# Side-chain choices in a minibinder against a cyclophilin TM1367-like domain

The target is a cyclophilin TM1367-like domain-containing protein from the TACK group of archaea, and the sequence here may be just one domain of it. Its binding site combines an aromatic patch, mostly on strands, with neighbouring loops.

Target sequence: MKHKIHIDVESSKIILKLDDTYSPKTVNEFVEKLPFTVDLNVWGDEIYSSKSPITQPEENAKSPVELNDVAYWPTGKAICLFYGPTPIGNPGEITPASPVNVIGKVVSPDKSILSMVDGTKATFRKA

Starting binder, 63 residues: SKKELEKILAAHLKAYHKIKDAFKKYLADGGDPDSDFSKAVQSLLADMRAIMLSIDMTIKELQ

Computed backbone of the complex, before any changes:
């Protein structure tokens, strides 16, 4: 497993496993731009970042997404982690604000992180 | 103000779900999903989804 990404947030760490099946150009730029620091925000059960250094347009973008998907939202240039439904989704669906470029999955997801990260700084880096 | 934007977001979210649920019922009752009316409602719902996260992002930037 070549591309594990760590997100260092306060005293916690989130681990991502990259998957370039849908969005290979977006995944490549994501890796090229590491490390980078953003603010994390919570919206329903989604974590989304402030503007990242990634600039890709839509690339095989998806809506809805799957549980624990990690994606790039081109509109806000944000990295999104989907721990569950957003405020706009139907029950049982995870609906992003607009289609997103899926880049991987959260490894061993711990939903309790949602209560701790809103408004915090986080650094994305290679493992 | 942040509180005023939060009230606006909550109102938009409520209106969004009402429209979505009404449109879902309209289609279930035999509404034509390919009509100009249906396409306009779908476009409205898509615009509302994008606007609401943009408002949330703005609220978070004011913190």
């Amino acid at each position: 497993m070549k591309h594990k990404i760590h997100i260092d947030v306060e005293s916690s760490k989130i681990i991502l496993k990259l998957d370039d099946t849908y969005s290979p150009k977006t995944v490549n730029e994501f890796v090229e731009k590491l490390p980078f620091t953003v603010d994390l925000n919570v919206w329903g059960d989604e974590i989304y970042s402030s503007k990242s250094p990634i600039t890709q347009p839509e690339e095989n973008a998806k809506s809805p997404v799957e549980l624990n998907d990690v994606a790039y939202w081109p509109t806000g240039k944000a990295i999104c982690l989907f721990y569950g439904p957003t405020p706009i989704g139907n029950p049982g669906e995870i609906t992003p604000a607009s289609p997103v470029n899926v880049i991987g999955k959260v490894v061993s997801p711990d939903k309790s992180i949602l209560s701790m990260v809103d408004g915090t700084k986080a650094t994305f880096r290679k493992a | 103000s942040k509180k005023e934007l939060e009230k606006i977001l909550a109102a938009h979210l409520k209106a969004y779900h009402k429209i979505k649920d009404a449109f879902k019922k309209y289609l279930a009752d035999g509404g034509d999903p390919d009509s100009d009316f249906s396409k306009a409602v779908q476009s409205l719902l898509a615009d509302m989804r994008a606007i609401m996260l943009s408002i949330d992002m703005t609220i978070k930037e004011l913190q």

The binder's first helix lies against the target loop running from Pro87 to Asn90. Its second helix covers the target's Trp43, Tyr48, Trp73 and Ala97 and reaches out to Asp118.

All structures and binding outcomes here are computed, with no experiment behind them. Each variant is made from, and compared with, the best design so far, called the reference.

## Helix 1 and the Ile88 loop

Predicted binding worsens with H17F. The binder's His17 hydrogen-bonds to the backbone of target Pro87 and rests against Ile88, while the variant has no reliable placement. Phenylalanine keeps a ring but lacks polar atoms, so the hydrogen bond is the likely loss.

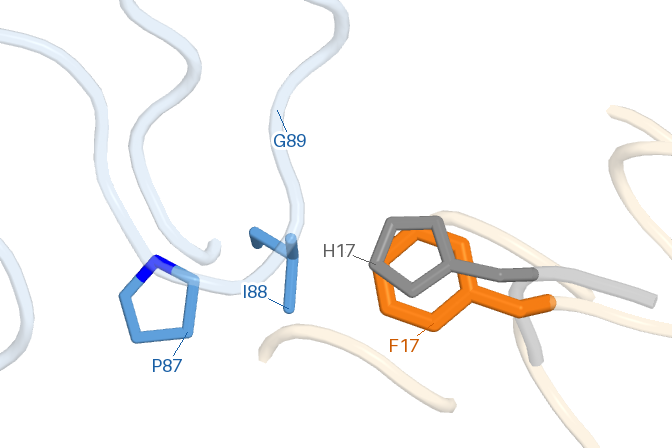
H17F beside target Pro87, Ile88 and Gly89, with the old side chain in gray, the new one in orange and target residues in blue. Throughout, dashed lines are the polar contacts of just the one model drawn; some don't hold up in repeat predictions, and the text doesn't count them.

Once Y16Q is made, the binder is predicted to hold the target more loosely. Its Tyr16 both lies against target Ile88 and hydrogen-bonds to that residue's backbone. Glutamine could donate a similar bond but probably cannot replace the ring's surface, and its bound position is uncertain.

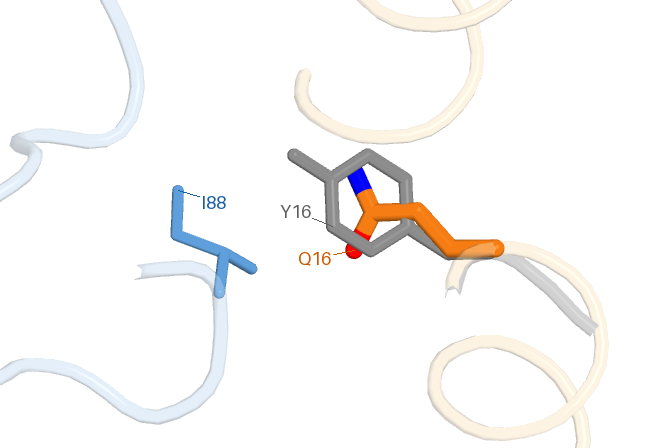
Y16Q near target Ile88, with the variant laid onto the reference's pose.

In the A15I variant, the modelled interaction is weakened. The binder's Ala15 has no lasting contact with the target and the variant does not dock convincingly, so contacts do not explain this result. The starting design remains the reference.

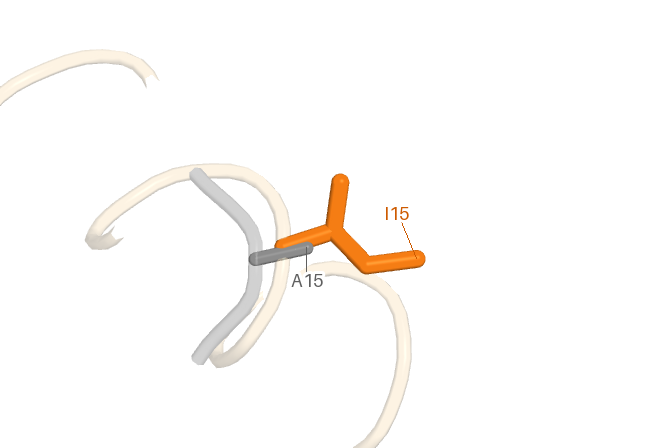
A15I, with no target residue close enough to draw.

## Helix 2 across the aromatic patch

Try A50V, and predicted binding rises sharply. The binder's Ala50 only grazes target Ala97, whereas valine lightly brushes Trp73, Thr75, Ala97 and Ser98. Its extra methyl groups plausibly fill a gap between the two surfaces. This variant becomes the reference.

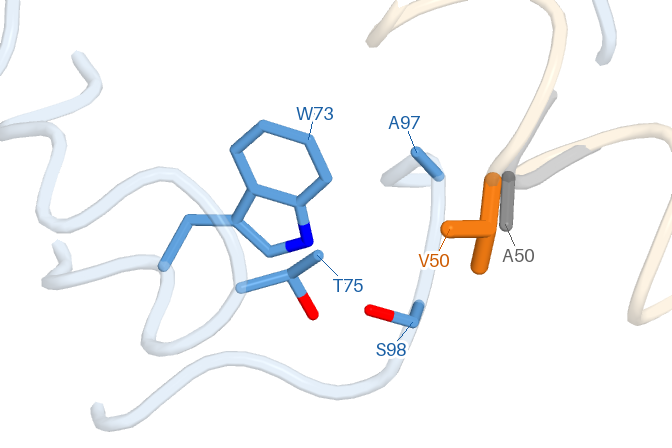
A50V among target Trp73, Thr75, Ala97 and Ser98.

The model suggests that K60Y leaves affinity far lower than before. Near the end of helix 2, Lys60 lies along target Asn41, hydrogen-bonds to the Val42 backbone and forms a salt bridge with Asp118. Tyrosine gives no dependable complex, presumably because a rigid, neutral ring cannot stand in for a flexible, positively charged chain.

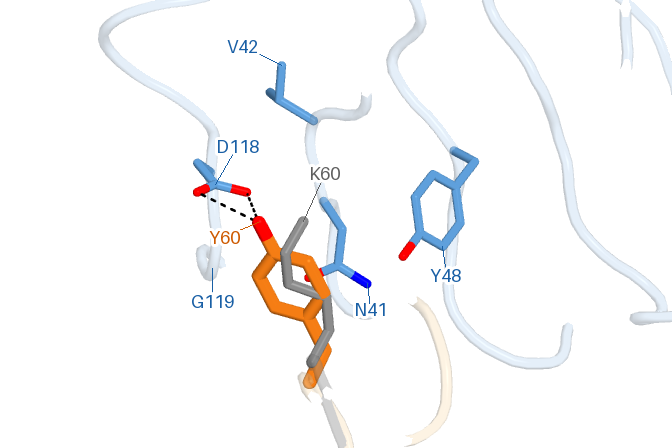
K60Y near target Asn41, Val42, Tyr48 and Asp118.

Computed binding worsens greatly with D56W. The binder's Asp56 sits against target Trp43 and hydrogen-bonds to Tyr48 through both side chain and backbone. The variant finds no convincing fit, and tryptophan may be too bulky for this space.

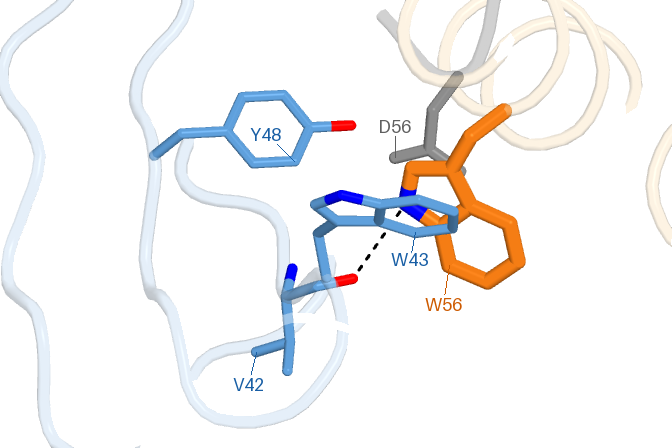
D56W beside target Val42, Trp43 and Tyr48.

## Contacts around Ile88 and Tyr48

With Y16V in place, the binder is expected to bind much more loosely. Valine has neither the reach nor the hydroxyl with which Tyr16 engages target Ile88, and no clear binding mode emerges. Taken with glutamine, this suggests the position benefits from a ring and a hydrogen-bond donor together.

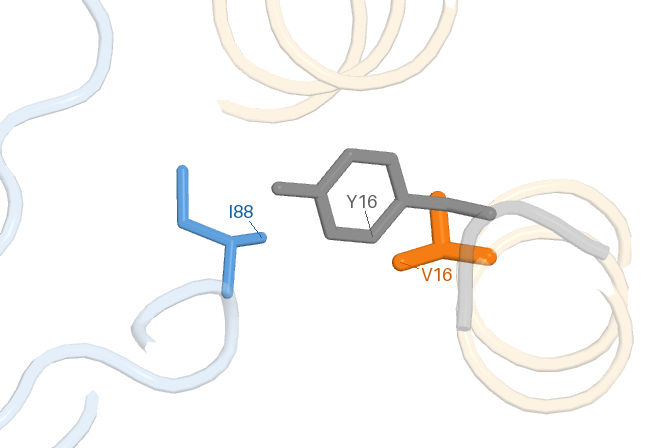
Y16V next to target Ile88.

In the D56E variant, the predicted interaction is greatly weakened. Glutamate keeps the charge of the binder's Asp56, yet the complex becomes uncertain. Its extra methylene may carry the carboxylate past the spot where it can hydrogen-bond to target Tyr48.

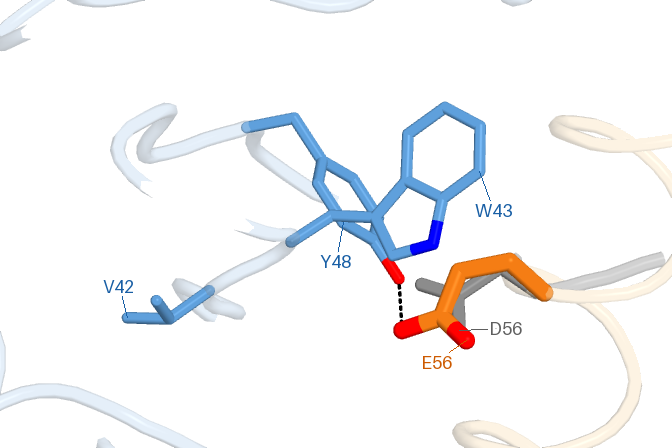
D56E beside target Val42, Trp43 and Tyr48.

Try M57Y, and binding drops, per the model. On helix 2, Met57 nestles against target Tyr48, Ser50 and Gly76. Tyrosine keeps the first two, along with the backbone hydrogen bond to Tyr48, but loses Gly76. The binder's Asp56 also loses its own backbone bond to Tyr48, hinting that the stiff ring nudges the helix.

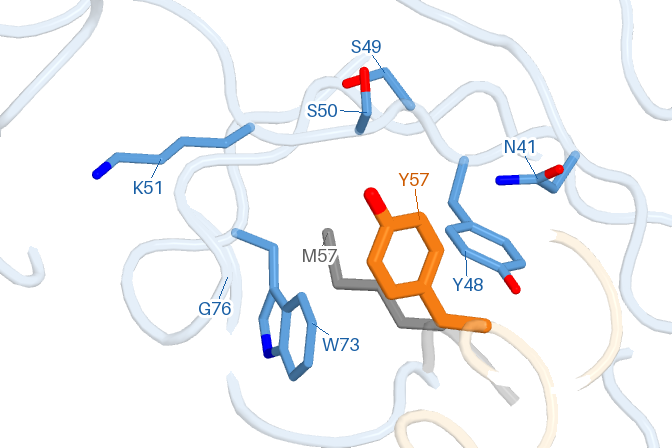
M57Y among target residues including Tyr48, Ser50 and Gly76.

The model suggests that R49I leaves affinity much lower. Arg49, on helix 2, lies against target Ile88 and Ala97, a reminder that arginine's long chain can serve for packing. The shorter, branched isoleucine probably cannot span that surface, and the binder is no longer placed reliably.

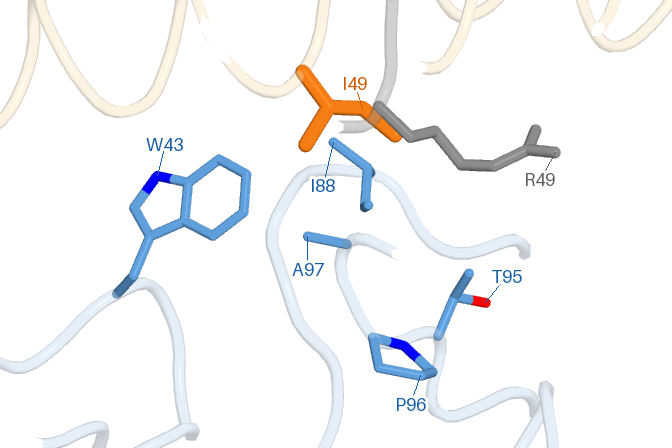
R49I near target Trp43, Ile88, Thr95, Pro96 and Ala97.

Predicted binding worsens sharply with K20Y. Lys20 on helix 1 hydrogen-bonds to target Asn90, while the variant has no well-defined bound arrangement. Tyrosine may be too rigid to bring its hydroxyl to the same place. The reference still carries only A50V.

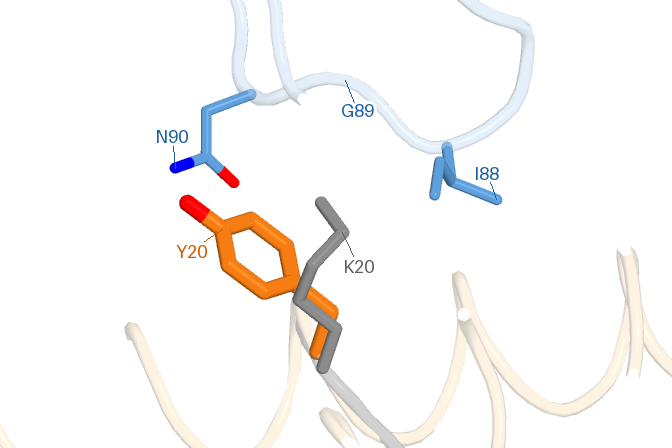
K20Y beside target Ile88, Gly89 and Asn90.

## Around Trp43 and Trp73

Once D56H is made, the binder is predicted to grip the target more tightly. Its His56 keeps the contact with target Trp43 and the side-chain hydrogen bond to Tyr48, and it packs against Tyr48 too. The binder's Leu9 now meets Trp43 as well. Residue 56 gives up its backbone bond to Tyr48, and binder Lys60 its bond to target Val42, but a compact polar ring against these aromatics seems to outweigh that. D56H joins A50V in the reference.

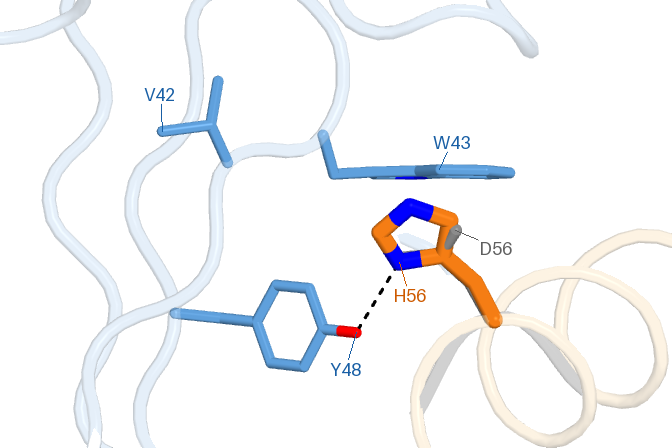
D56H beside target Val42, Trp43 and Tyr48.

In the L9F variant, the computed interaction is weakened. Phenylalanine at this helix 1 position touches target Trp43, as leucine does. Elsewhere, binder Met52 gains contact with target Ile88 while binder His17 loses it. The larger ring may shift how the helices sit, though the contacts give no clear cause.

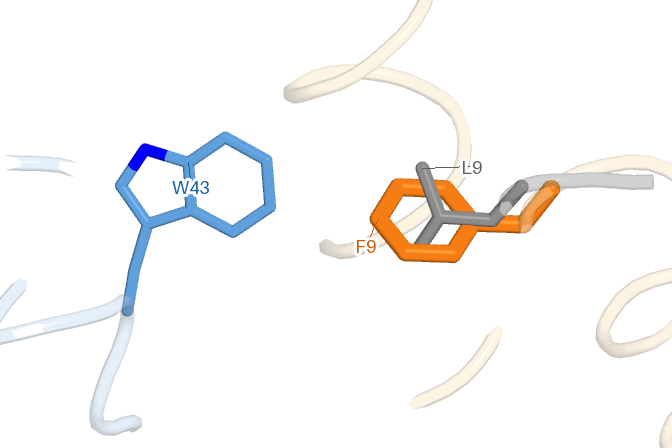
L9F next to target Trp43.

Try S54L, and predicted binding rises. Ser54 on helix 2 hardly reaches target Trp73, whereas leucine settles against both Trp73 and Thr75. Covering more of the indole ring and the threonine with a nonpolar side chain is the likely benefit. S54L is carried into the reference.

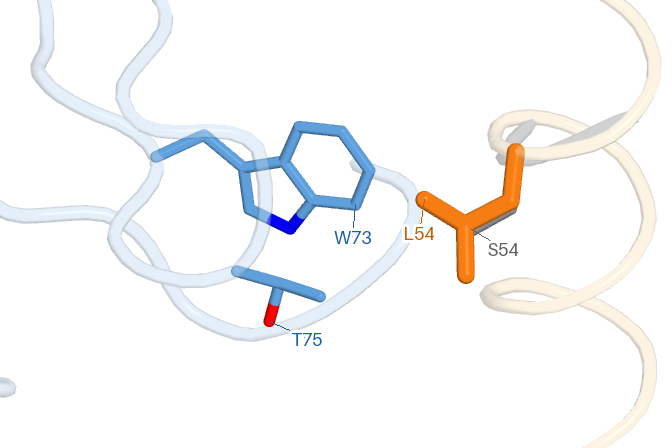
S54L beside target Trp73 and Thr75.

## The periphery and the Trp43 side

The model suggests that Q42R leaves affinity about where it was. Neither glutamine nor arginine at this helix 2 position makes a persistent target contact, so the added charge apparently has no partner. The edit is not kept.

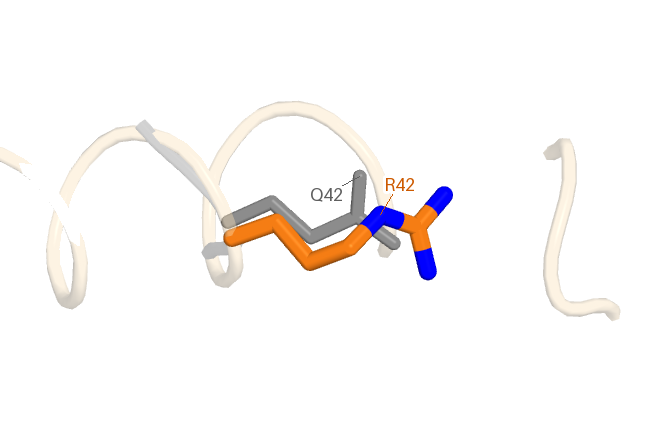
Q42R, with no target residue near enough to show.

Modelled binding worsens with L9V. The binder's Leu9 reaches target Trp43 and valine does not. New contacts from binder Leu13 to target Pro87 and from binder Met52 to target Ile88 seem not to compensate. With phenylalanine also disfavoured, leucine looks the best size of the three.

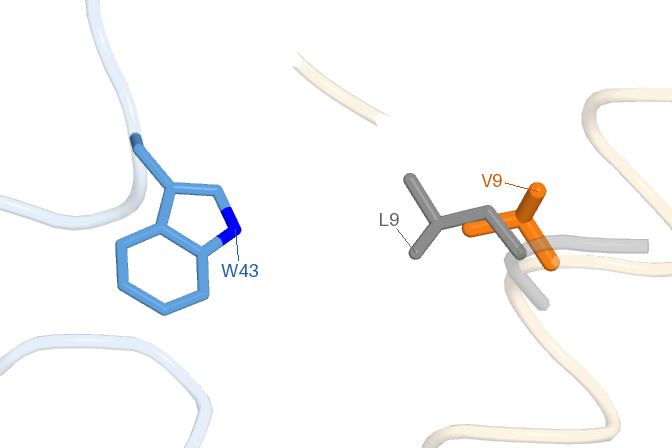
L9V next to target Trp43.

With H56M in place, the binder is expected to bind far more loosely. Its His56 lies against target Trp43 and Tyr48 and hydrogen-bonds to the latter, while methionine yields no trustworthy complex. Methionine is a poor hydrogen-bond partner, so nonpolar surface alone appears insufficient here.

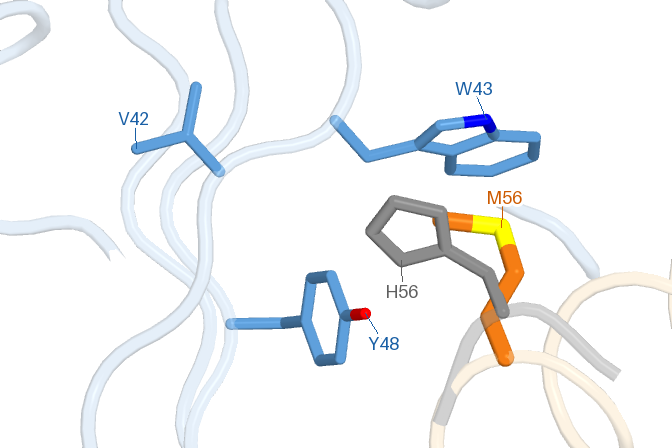
H56M beside target Val42, Trp43 and Tyr48.

In the H56N variant, the predicted interaction is severely weakened. Asparagine can mimic some of histidine's hydrogen bonding but has no ring to lay against target Trp43 and Tyr48, and the docking is unresolved. The missing ring cannot be the whole story, since the similarly sized aspartate docks in earlier references. Precise hydrogen-bond character probably matters too.

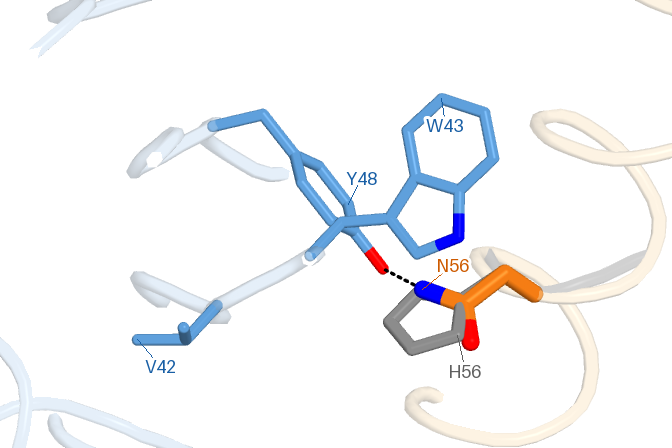
H56N beside target Val42, Trp43 and Tyr48.

## The whole interface

The best design overall is A50V+D56H+S54L, which has a confidently modelled interface and far better predicted binding than the start.

Final sequence: SKKELEKILAAHLKAYHKIKDAFKKYLADGGDPDSDFSKAVQSLLADMRVIMLLIHMTIKELQ

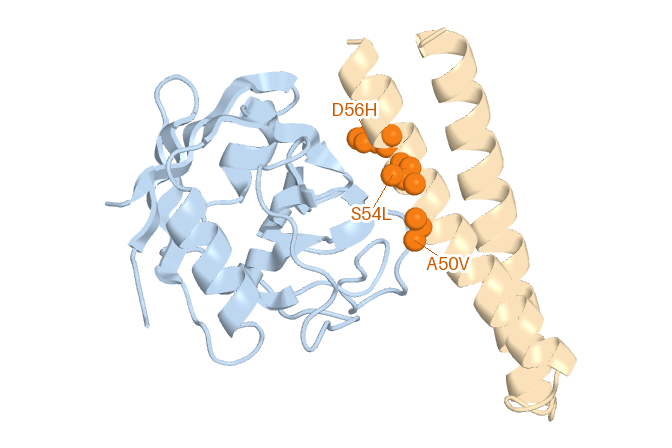
The final complex, with the target in pale blue, the binder in pale orange and side chains that differ from the start as orange spheres.

Against this target, the predictions favor a nonpolar face on helix 2 covering the aromatic patch. The binder's Leu53, never varied here, sits at its centre, with Val50 and Leu54 preferred over smaller residues near target Trp73, and flexible Met57 preferred over tyrosine beside target Tyr48. Binder position 56 is selective: histidine, which both packs and hydrogen-bonds, does best, aspartate is workable, and tryptophan, glutamate, methionine and asparagine fare badly.

Around that core, the predictions favor polar rings at binder Tyr16 and His17 to bond with the target loop's backbone, and a medium-sized Leu9 to meet target Trp43. They also favor long, flexible side chains at the rim, with binder Lys20 reaching target Asn90, Arg49 spanning target Ile88 and Ala97, and Lys60 pairing with target Asp118. They argue against shortening Arg49 or Leu9, enlarging Ala15 to isoleucine, or trading a well-placed polar contact for aromatic bulk.